Biochemist: The target is the immunity protein Imm1 from Pseudonocardiaceae: MRTMIQANFASGVDELRATEDVHRLLDRLTVAQDATLVHTECPDHHVWVGVRGDRGAMLFTDVITGSWVSLGEGPRQRPRYAGVNFPTHCEIPVADLAVAIEEFLATGQRPTLVPWQQVR

The starting binder is a nanobody, numbered sequentially rather than by an antibody scheme: QVQLQESGGGLVQPGGSLRLSCAASGFTLSDFNMSWVRQAPGEGREWVSSILVINGITYYADSVKGRFTIARDNVKNTLYLLMDSLKSDDTAVYYCARVSPEDLGRYSWGQGTQVTVSS

Computed backbone of the complex, before any changes:
Amino acid sequence: MRTMIQANFASGVDELRATEDVHRLLDRLTVAQDATLVHTECPDHHVWVGVRGDRGAMLFTDVITGSWVSLGEGPRQRPRYAGVNFPTHCEIPVADLAVAIEEFLATGQRPTLVPWQQVR
Amino acid sequence: QVQLQESGGGLVQPGGSLRLSCAASGFTLSDFNMSWVRQAPGEGREWVSSILVINGITYYADSVKGRFTIARDNVKNTLYLLMDSLKSDDTAVYYCARVSPEDLGRYSWGQGTQVTVSS
């Protein structure tokens, strides 16, 4: 199977090919705090994923059509991920990040199994 | 205010080379994922290449892979597209683009620079 995600960390690149690789990715994110995921079949689609404890946020970008940020119940103040302010209410549980990333691995498209807010 | 200004386009023969520049102001270019996008007359926009914040990792559309190089100069706050082995299919207006979760903004685009490849 040649379909994969390249997970770009400051410390190097991981490749994800199957669902079990997503769990390894999330484990690494608890230490590395963020990564940018690129699907090899759709290299113009990027997912920036950040993790803070048991929650995190995603920015999905289709370079041509726009960007979307994950939508959850908090925080009420803008969190910072890698020095960038994310929108309020962008954080979702890590379990939901896992679900979204598994869908992105399978489809290369914006995951539908988590809620999103579109930025203007 | 965020501004992007593309330059360096022109008329070139097939097989030729060009370097496009995108001068950025109002933000630090290396803090954002940046892309080149092109639009040929009467067609939709086509993604060309991206450079990521993380380690400057680069990605290319299959149609340009091996011929084009995206690069940035953090001192000059400028993005480049080095184009080699140009073909008639590369004729388009080329735009650089910034995407950011901050402000949740629309893409910031420049005015574009025209590249014409013709014999």
């Amino acid at each position: 199977m040649r379909t994969m995600i390249q997970a770009n960390f400051a410390s190097g690149v991981d490749e994800l090919r199957a669902t079990e690789d997503v769990h390894r990715l999330l484990d690494r994110l608890t230490v590395a705090q963020d990564a940018t995921l690129v699907h090899t079949e759709c290299p113009d689609h990027h997912v920036w994923v950040g993790v803070r404890g048991d929650r995190g946020a995603m920015l999905f970008t289709d370079v041509i059509t726009g960007s979307w940020v994950s939508l959850g119940e908090g925080p009420r103040q803008r969190p910072r991920y890698a020095g960038v302010n994310f929108p309020t209410h962008c954080e979702i549980p890590v379990a939901d990040l896992a679900v979204a990333i598994e869908e992105f691995l399978a489809t290369g498209q914006r995951p539908t199994l988590v809620p999103w807010q579109q930025v203007r | 205010q965020v501004q992007l200004q593309e330059s360096g386009g022109g008329l070139v023969q097939p097989g030729g080379s060009l370097r496009l520049s995108c001068a950025a102001s109002g933000f630090t270019l290396s803090d954002f994922n940046m892309s080149w996008v092109r639009q040929a007359p009467g067609e939709g926009r086509e993604w060309v290449s991206s450079i990521l914040v993380i380690n400057g990792i680069t990605y290319y559309a299959d149609s340009v892979k091996g011929r084009f190089t995206i690069a940035r100069d953090n001192v000059k706050n400028t993005l480049y597209l080095l184009m080699d082995s140009l073909k008639s299919d590369d004729t388009a207006v080329y735009y650089c683009a910034r995407v950011s979760p901050e402000d949740l903004g629309r893409y910031s685009w420049g005015q574009g620079t025209q590249v014409t490849v013709s014999s």

Structural biologist: None of these binders has been made or tested, so every structure and binding effect is a prediction.

Biochemist: The starting binder is our template. In its CDR2 loop, Asn55 hydrogen-bonds to the backbone of target Phe9 and Ala10, while Tyr59 bonds to target Gln6 and Asn8 and lies against Val38 and Pro43. Is N55W with Y59Q an upgrade?

Structural biologist: No, it's a large predicted downgrade. The binder shifts, its Trp55 meets target Val13, and its Gln59 bonds to the backbone of target Pro43. Losing the original hydrogen bonds probably hurts, though this pair cannot assign the blame.

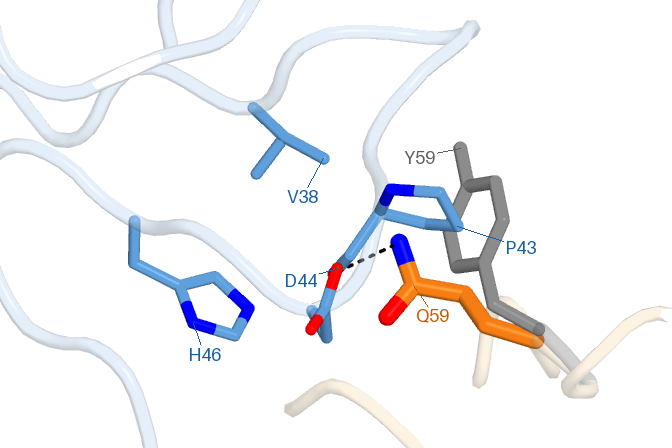
Y59Q near target Val38, Pro43, Asp44 and His46, with the old side chain gray, the new one orange and target residues blue. Here and below, any dashes link polar atoms that lie close in one sampled model; the discussion ignores those that don't recur across predictions.

Biochemist: Y59W replaces the same tyrosine, and D103N changes a CDR3 residue with no stable target contact. Is binding tightened or loosened?

Structural biologist: Much loosened, by the look of the prediction. Binder Trp59 keeps target Pro43 but loses Gln6, Asn8 and Val38. An aromatic ring alone seems insufficient, perhaps because tyrosine's hydroxyl is needed, although D103N could contribute.

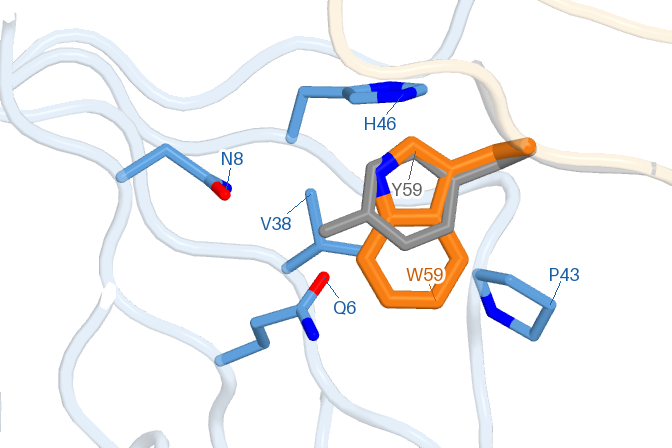
Y59W beside target Gln6, Asn8, Val38 and Pro43.

Biochemist: Binder Ser35 grazes target Val63, and binder Leu52 rests on target Thr36. How do you rate S35M with L52M?

Structural biologist: Most likely neutral for predicted binding, so the template stays. Binder Met52 reaches target Val38 as well as Thr36, while binder Met35 only skims the surface. The nanobody's framework loses contacts with target Val63 and Ile64, which may cancel the gains.

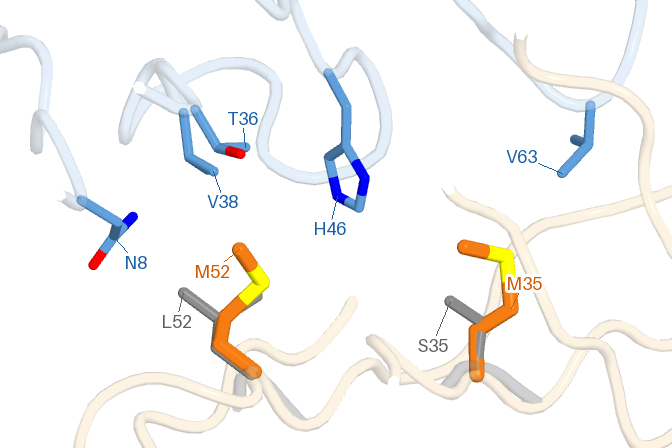
L52M and S35M with target Thr36, Val38, His46 and Val63.

Biochemist: Y59T shortens the side chain facing target Gln6 and Asn8, and E102Y replaces a CDR3 glutamate lying against target Asn85. Does the pair raise, lower or preserve binding?

Structural biologist: It lowers predicted binding. Binder Thr59 only brushes target Val38 and Pro43, and binder Tyr102 finds no lasting partner. Threonine is probably too short to make tyrosine's hydrogen bonds.

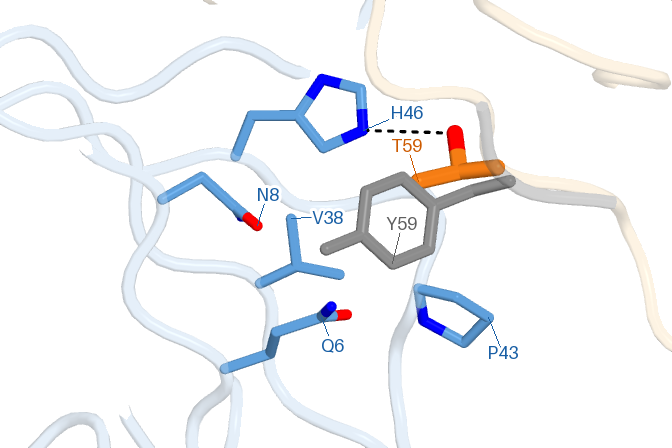
Y59T with target Gln6, Asn8, Val38 and Pro43.

Biochemist: Y59P changes that hydrogen-bonding tyrosine alone. Does this mutant lose affinity?

Structural biologist: Yes, predicted affinity is lost. Binder Pro59 touches only target Pro43, and the pose moves. This isolates position 59 as important, presumably because proline cannot replace the hydrogen bonds and may also distort the backbone.

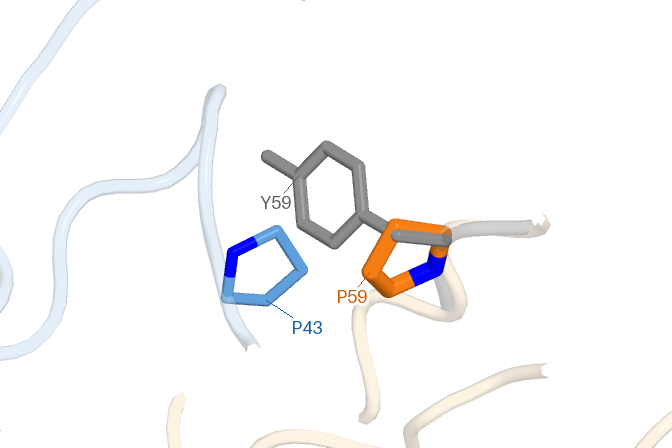
Y59P next to target Pro43.

Biochemist: Binder Asn55 bonds to the backbone of target Phe9 and Ala10. Is N55F alone an upgrade over the template?

Structural biologist: No, it's a steep computed downgrade, with no reliable binding pose to inspect. Phenylalanine's side chain cannot make those hydrogen bonds, which suggests that this stretch of target backbone needs a polar partner.

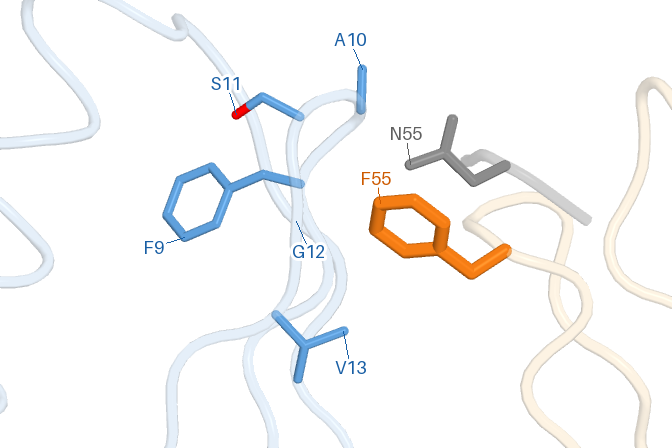
N55F with target Phe9, Ala10, Ser11, Gly12 and Val13.

Biochemist: Binder Ile54 touches target Asn8, Phe9 and Ala35, binder Asn55 holds the nearby backbone, and binder Ile57 meets target Asn8. In CDR3, Gly105 grazes target Val119. With I54V, N55F, I57L and G105Y, is binding tightened or loosened?

Structural biologist: Greatly loosened, in the prediction. Binder Tyr105 spreads over target Leu59, Val84, Phe86, Pro87 and Val119, but binder Leu104 gives up the last two. Binder Phe55 touches target Ser11 and Gly12 without hydrogen bonding. The added packing apparently cannot make up for the losses.

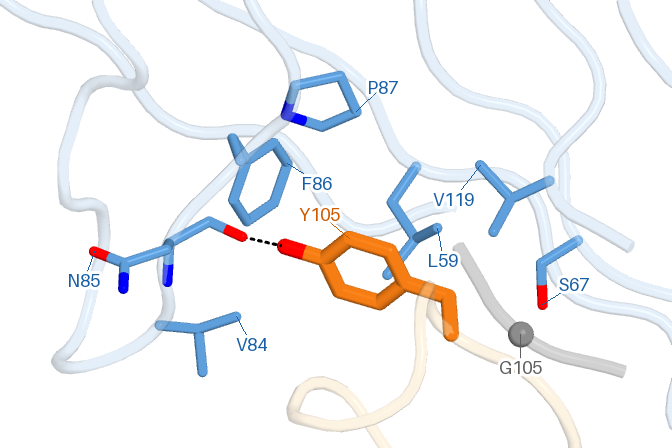
G105Y among target Leu59, Val84, Phe86, Pro87 and Val119.

Biochemist: Binder Leu52 and Ile57 contact target Thr36 and Asn8, respectively. Binder Asp103 has no regular partner, and its neighbor Leu104 sits against target Pro87 and Val119. Rate L52R, I57H, D103I and L104V together.

Structural biologist: Most likely very harmful to predicted binding. The binder has no dependable placement, so contacts cannot explain the result. Changing three hydrophobic contact residues at once is a plausible cause.

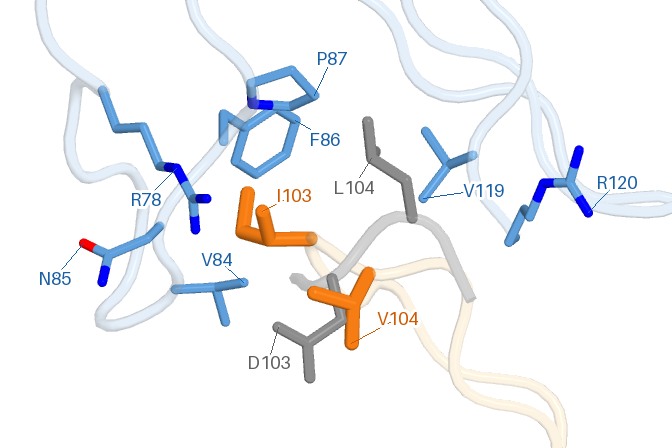
L104V and D103I near target Val84, Phe86, Pro87 and Val119.

Biochemist: L104Q replaces that leucine at target Pro87 and Val119, and G105D replaces the glycine skimming target Val119. Do they raise, lower or preserve binding?

Structural biologist: They lower modelled binding sharply and leave the pose uncertain. A polar amide and a negative charge are probably costly to bury against this hydrophobic patch, though their effects are not separated.

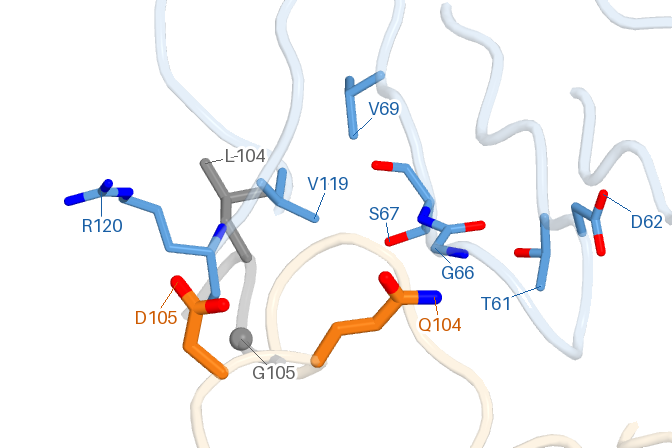
L104Q and G105D overlaid on the template's pose, near target Ser67, Val69, Val119 and Arg120.

Biochemist: Take N55P, E102D, L104D and R106G. In that order, the old residues contact the target at Phe9 and Ala10, at Asn85, at Pro87 and Val119, and at Arg120. Does this mutant lose affinity?

Structural biologist: Yes, a great deal of predicted affinity is lost, and no trustworthy pose emerges. Proline removes a hydrogen-bond donor from CDR2 while aspartate replaces a hydrophobic contact in CDR3, so both loops may suffer.

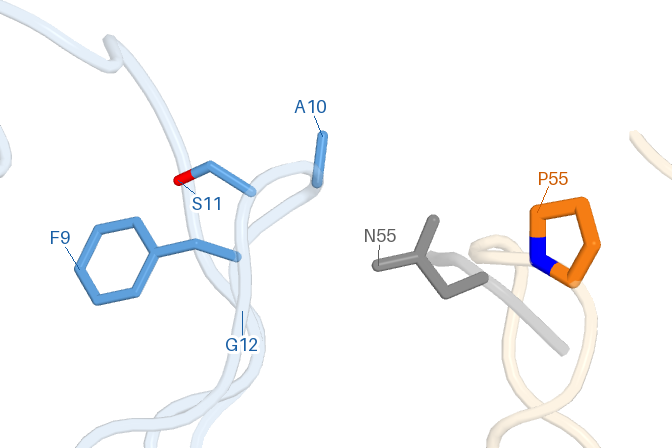
N55P overlaid on the template's pose, beside target Phe9, Ala10, Ser11 and Gly12.

Biochemist: Binder Ser100, in CDR3, makes no consistent contact with the target. Is S100G an upgrade?

Structural biologist: Yes, it's a predicted upgrade, and this mutant becomes the template. Binder Gly100 only brushes target Leu59 and Ser67, so direct contacts explain little. Glycine's backbone freedom may help the loop settle in this particular sequence.

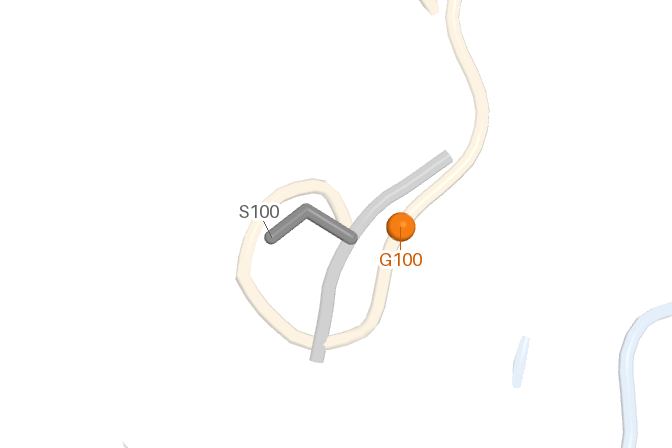
S100G, with no target residue close enough to be drawn.

Biochemist: Binder Gly100 and Gly105 now skim the target, and binder Glu102 bonds to the backbone of target Asn85. Binder Tyr107 bonds to the backbone of target Asp62 and Val63. With G100I, E102D, G105S and Y107Q, is binding tightened or loosened?

Structural biologist: Loosened considerably, going by the prediction. The pose changes, binder Asp102 bonds to target Thr65 and Gln118 instead, and binder Ser105 and Gln107 make no lasting contact. Losing the tyrosine and two flexible glycines could each unsettle CDR3.

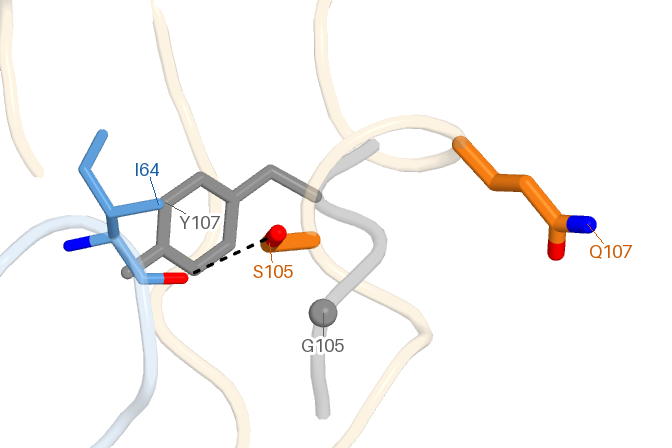
Y107Q and G105S with target Ile64.

Biochemist: Binder Ser50 grazes target His46, and binder Leu52 meets target Thr36 and His46. Binder Pro101 nestles against target Leu59, Val84 and Phe86, while binder Tyr107 holds target Asp62 and Val63. How do S50F, L52S, P101M and Y107L rate together?

Structural biologist: Very harmful, the prediction suggests. Binder Phe50, Met101 and Leu107 all find contacts, with the methionine reaching target Trp48 and Phe86. But the binder moves, its Ser52 loses touch, and its positions 55 and 107 lose their hydrogen bonds. Those losses probably outweigh the new packing.

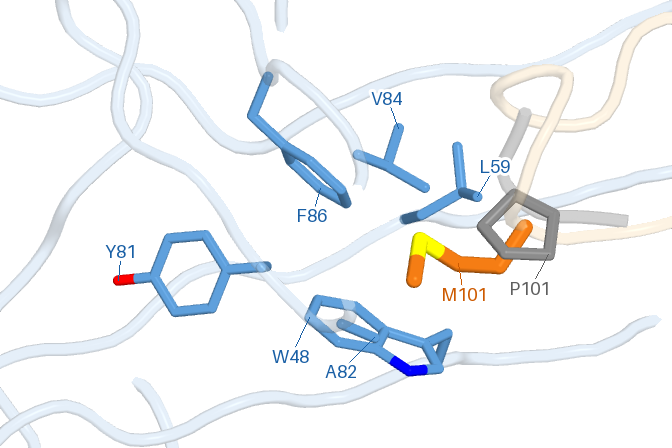
P101M among target Trp48, Leu59, Val84 and Phe86.

Biochemist: Binder Glu102 bonds to the backbone of target Asn85. Does E102L raise, lower or preserve binding?

Structural biologist: It roughly preserves predicted binding, and the template keeps glutamate. Binder Leu102 lies against target Trp48, Val84 and Phe86, but the hydrogen bond goes and binder Val99 and Pro101 lose contacts. It looks like an even trade.

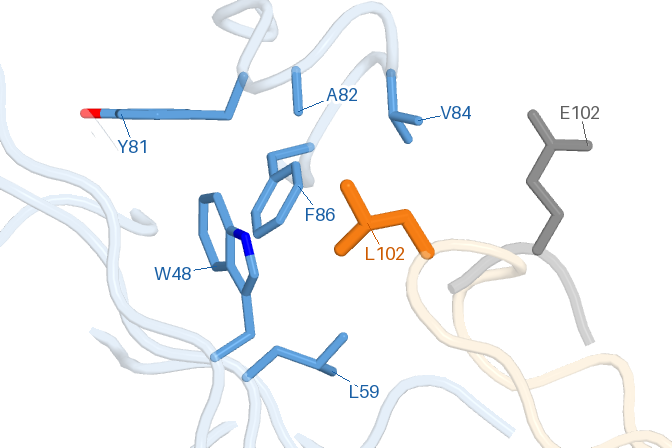
E102L among target Trp48, Leu59, Val84 and Phe86.

Biochemist: Binder Leu52 touches target Thr36 and His46, while binder Val53 has no stable contact. Does the mutant with L52I and V53G lose affinity?

Structural biologist: No, it gains predicted affinity, and both mutations join S100G in the template. Binder Ile52 now touches target Asn8. Binder Asn55 gains a hydrogen bond to that same residue while losing the one to target Ala10. Glycine may let CDR2 rearrange, but neither mutation can take sole credit.

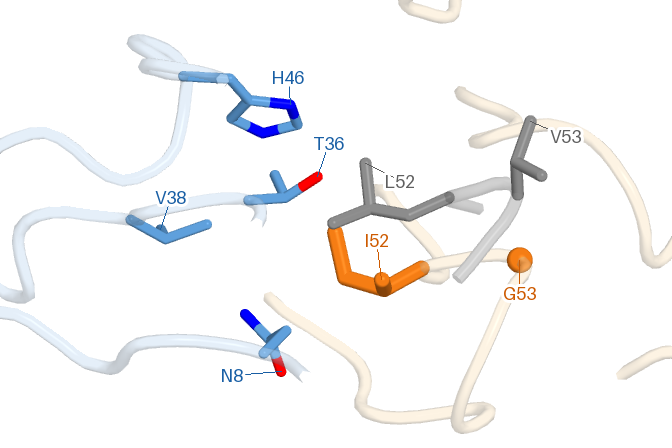
L52I and V53G near target Asn8, Thr36, Val38 and His46.

Biochemist: Now binder Ile52 meets target Asn8, binder Ile54 touches target Phe9 and Ala10, and binder Asn55 bonds to target Asn8 and Phe9. Binder Gly100 grazes target Leu59. Is combining I52L, I54M, N55W and G100S an upgrade?

Structural biologist: Yes, it's a computed upgrade and the new template, with positions 52 and 100 back to their starting residues. Binder Trp55 bonds to the backbone of target Phe9 and Ala10 and covers Ala10, Ser11 and Gly12. Binder Leu52 and Ser100 meet target His46 and Trp48, respectively, while binder Met54 makes little contact.

Unlike phenylalanine, tryptophan has a ring NH to donate, which may suit this site. The earlier N55W mutant lacked Tyr59 and Gly53, so context probably matters, and the gain here belongs to the four mutations as a set.

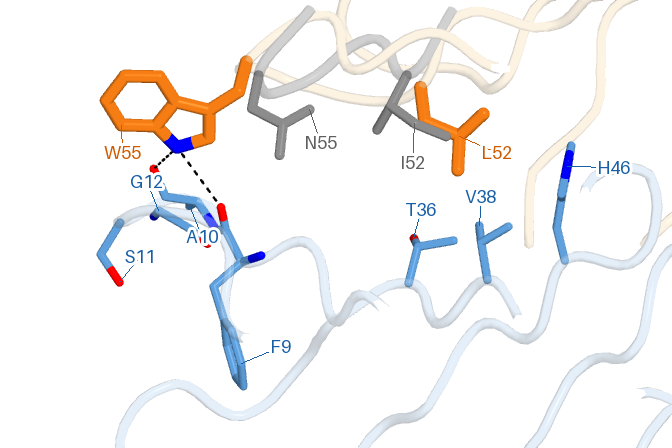
N55W and I52L with target Phe9, Ala10, Ser11, Gly12 and His46.

Biochemist: In this template, binder Glu102 bonds to both the side chain and backbone of target Asn85, and its own backbone bonds to target Arg78. With E102R, is binding tightened or loosened?

Structural biologist: Much loosened, as modelled. Binder Arg102 loses those bonds and merely skims target Ala82 and Val84, and some framework contacts go too. A longer, positive side chain probably fits poorly at target Asn85 and may be repelled by target Arg78.

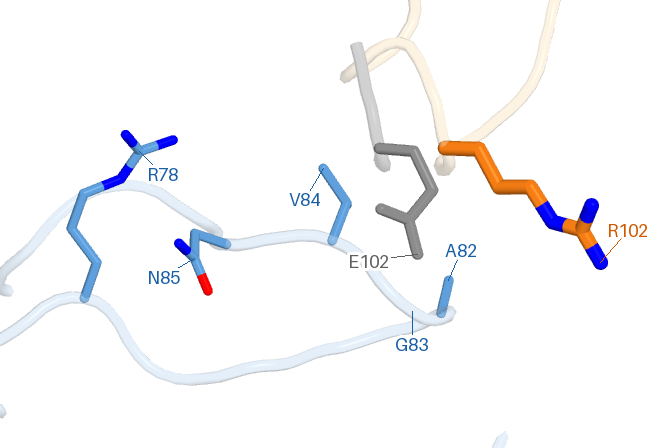
E102R near target Arg78, Ala82, Val84 and Asn85.

Biochemist: Binder Tyr59 still bonds to target Gln6 and Asn8 and rests against Val38 and Pro43. How do you rate Y59G?

Structural biologist: Most likely very harmful to predicted binding. Binder Gly59 hardly reaches target Pro43, the nanobody shifts, and its Trp55 loses the bonds to target Phe9 and Ala10. The tyrosine seems to position the rest of CDR2 as well as making its own contacts.

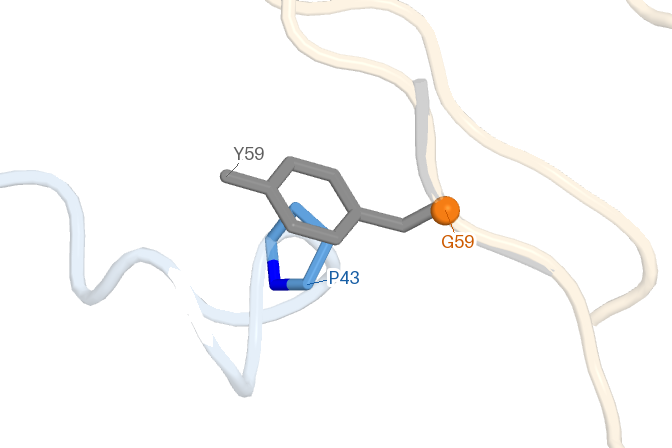
Y59G next to target Pro43.

Biochemist: Which design comes out best overall?

Structural biologist: The current template, which differs from the start by V53G, I54M and N55W and is predicted to bind far better, with a confidently modelled interface: QVQLQESGGGLVQPGGSLRLSCAASGFTLSDFNMSWVRQAPGEGREWVSSILGMWGITYYADSVKGRFTIARDNVKNTLYLLMDSLKSDDTAVYYCARVSPEDLGRYSWGQGTQVTVSS

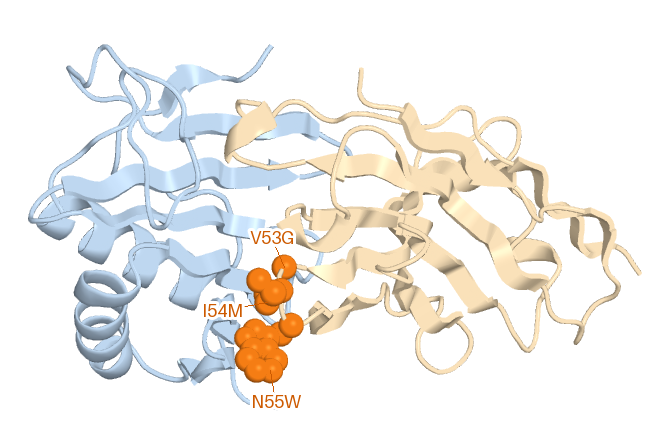
The whole final complex, with the target pale blue, the binder pale orange and the side chains that differ from the start as orange spheres.

Biochemist: What does this target want from a binder?

Structural biologist: In CDR2, the predictions favor tyrosine at 59, bonding to target Gln6 and Asn8, since every mutant replacing it fares worse. Binder position 55 favors a hydrogen-bond donor for the backbone of target Phe9 and Ala10, either asparagine or, alongside binder Gly53 and Met54, tryptophan.

In CDR3, they favor hydrophobic Pro101 and Leu104 against the target patch of Trp48, Leu59, Val84, Phe86 and Pro87, and binder Tyr107 at target Asp62 and Val63, although these positions change only in combination. Binder Glu102 suits target Asn85, with leucine about equal in an earlier template. Framework Val37, Arg45, Trp47 and Trp109 surround target Val63 and Ile64, but are never varied.

The predictions argue against phenylalanine at binder position 55, arginine at 102 and, less certainly, polar or acidic replacements at 104 and 105. They generally favor keeping the hydrogen bonds at binder positions 55 and 59 over trading them for extra packing.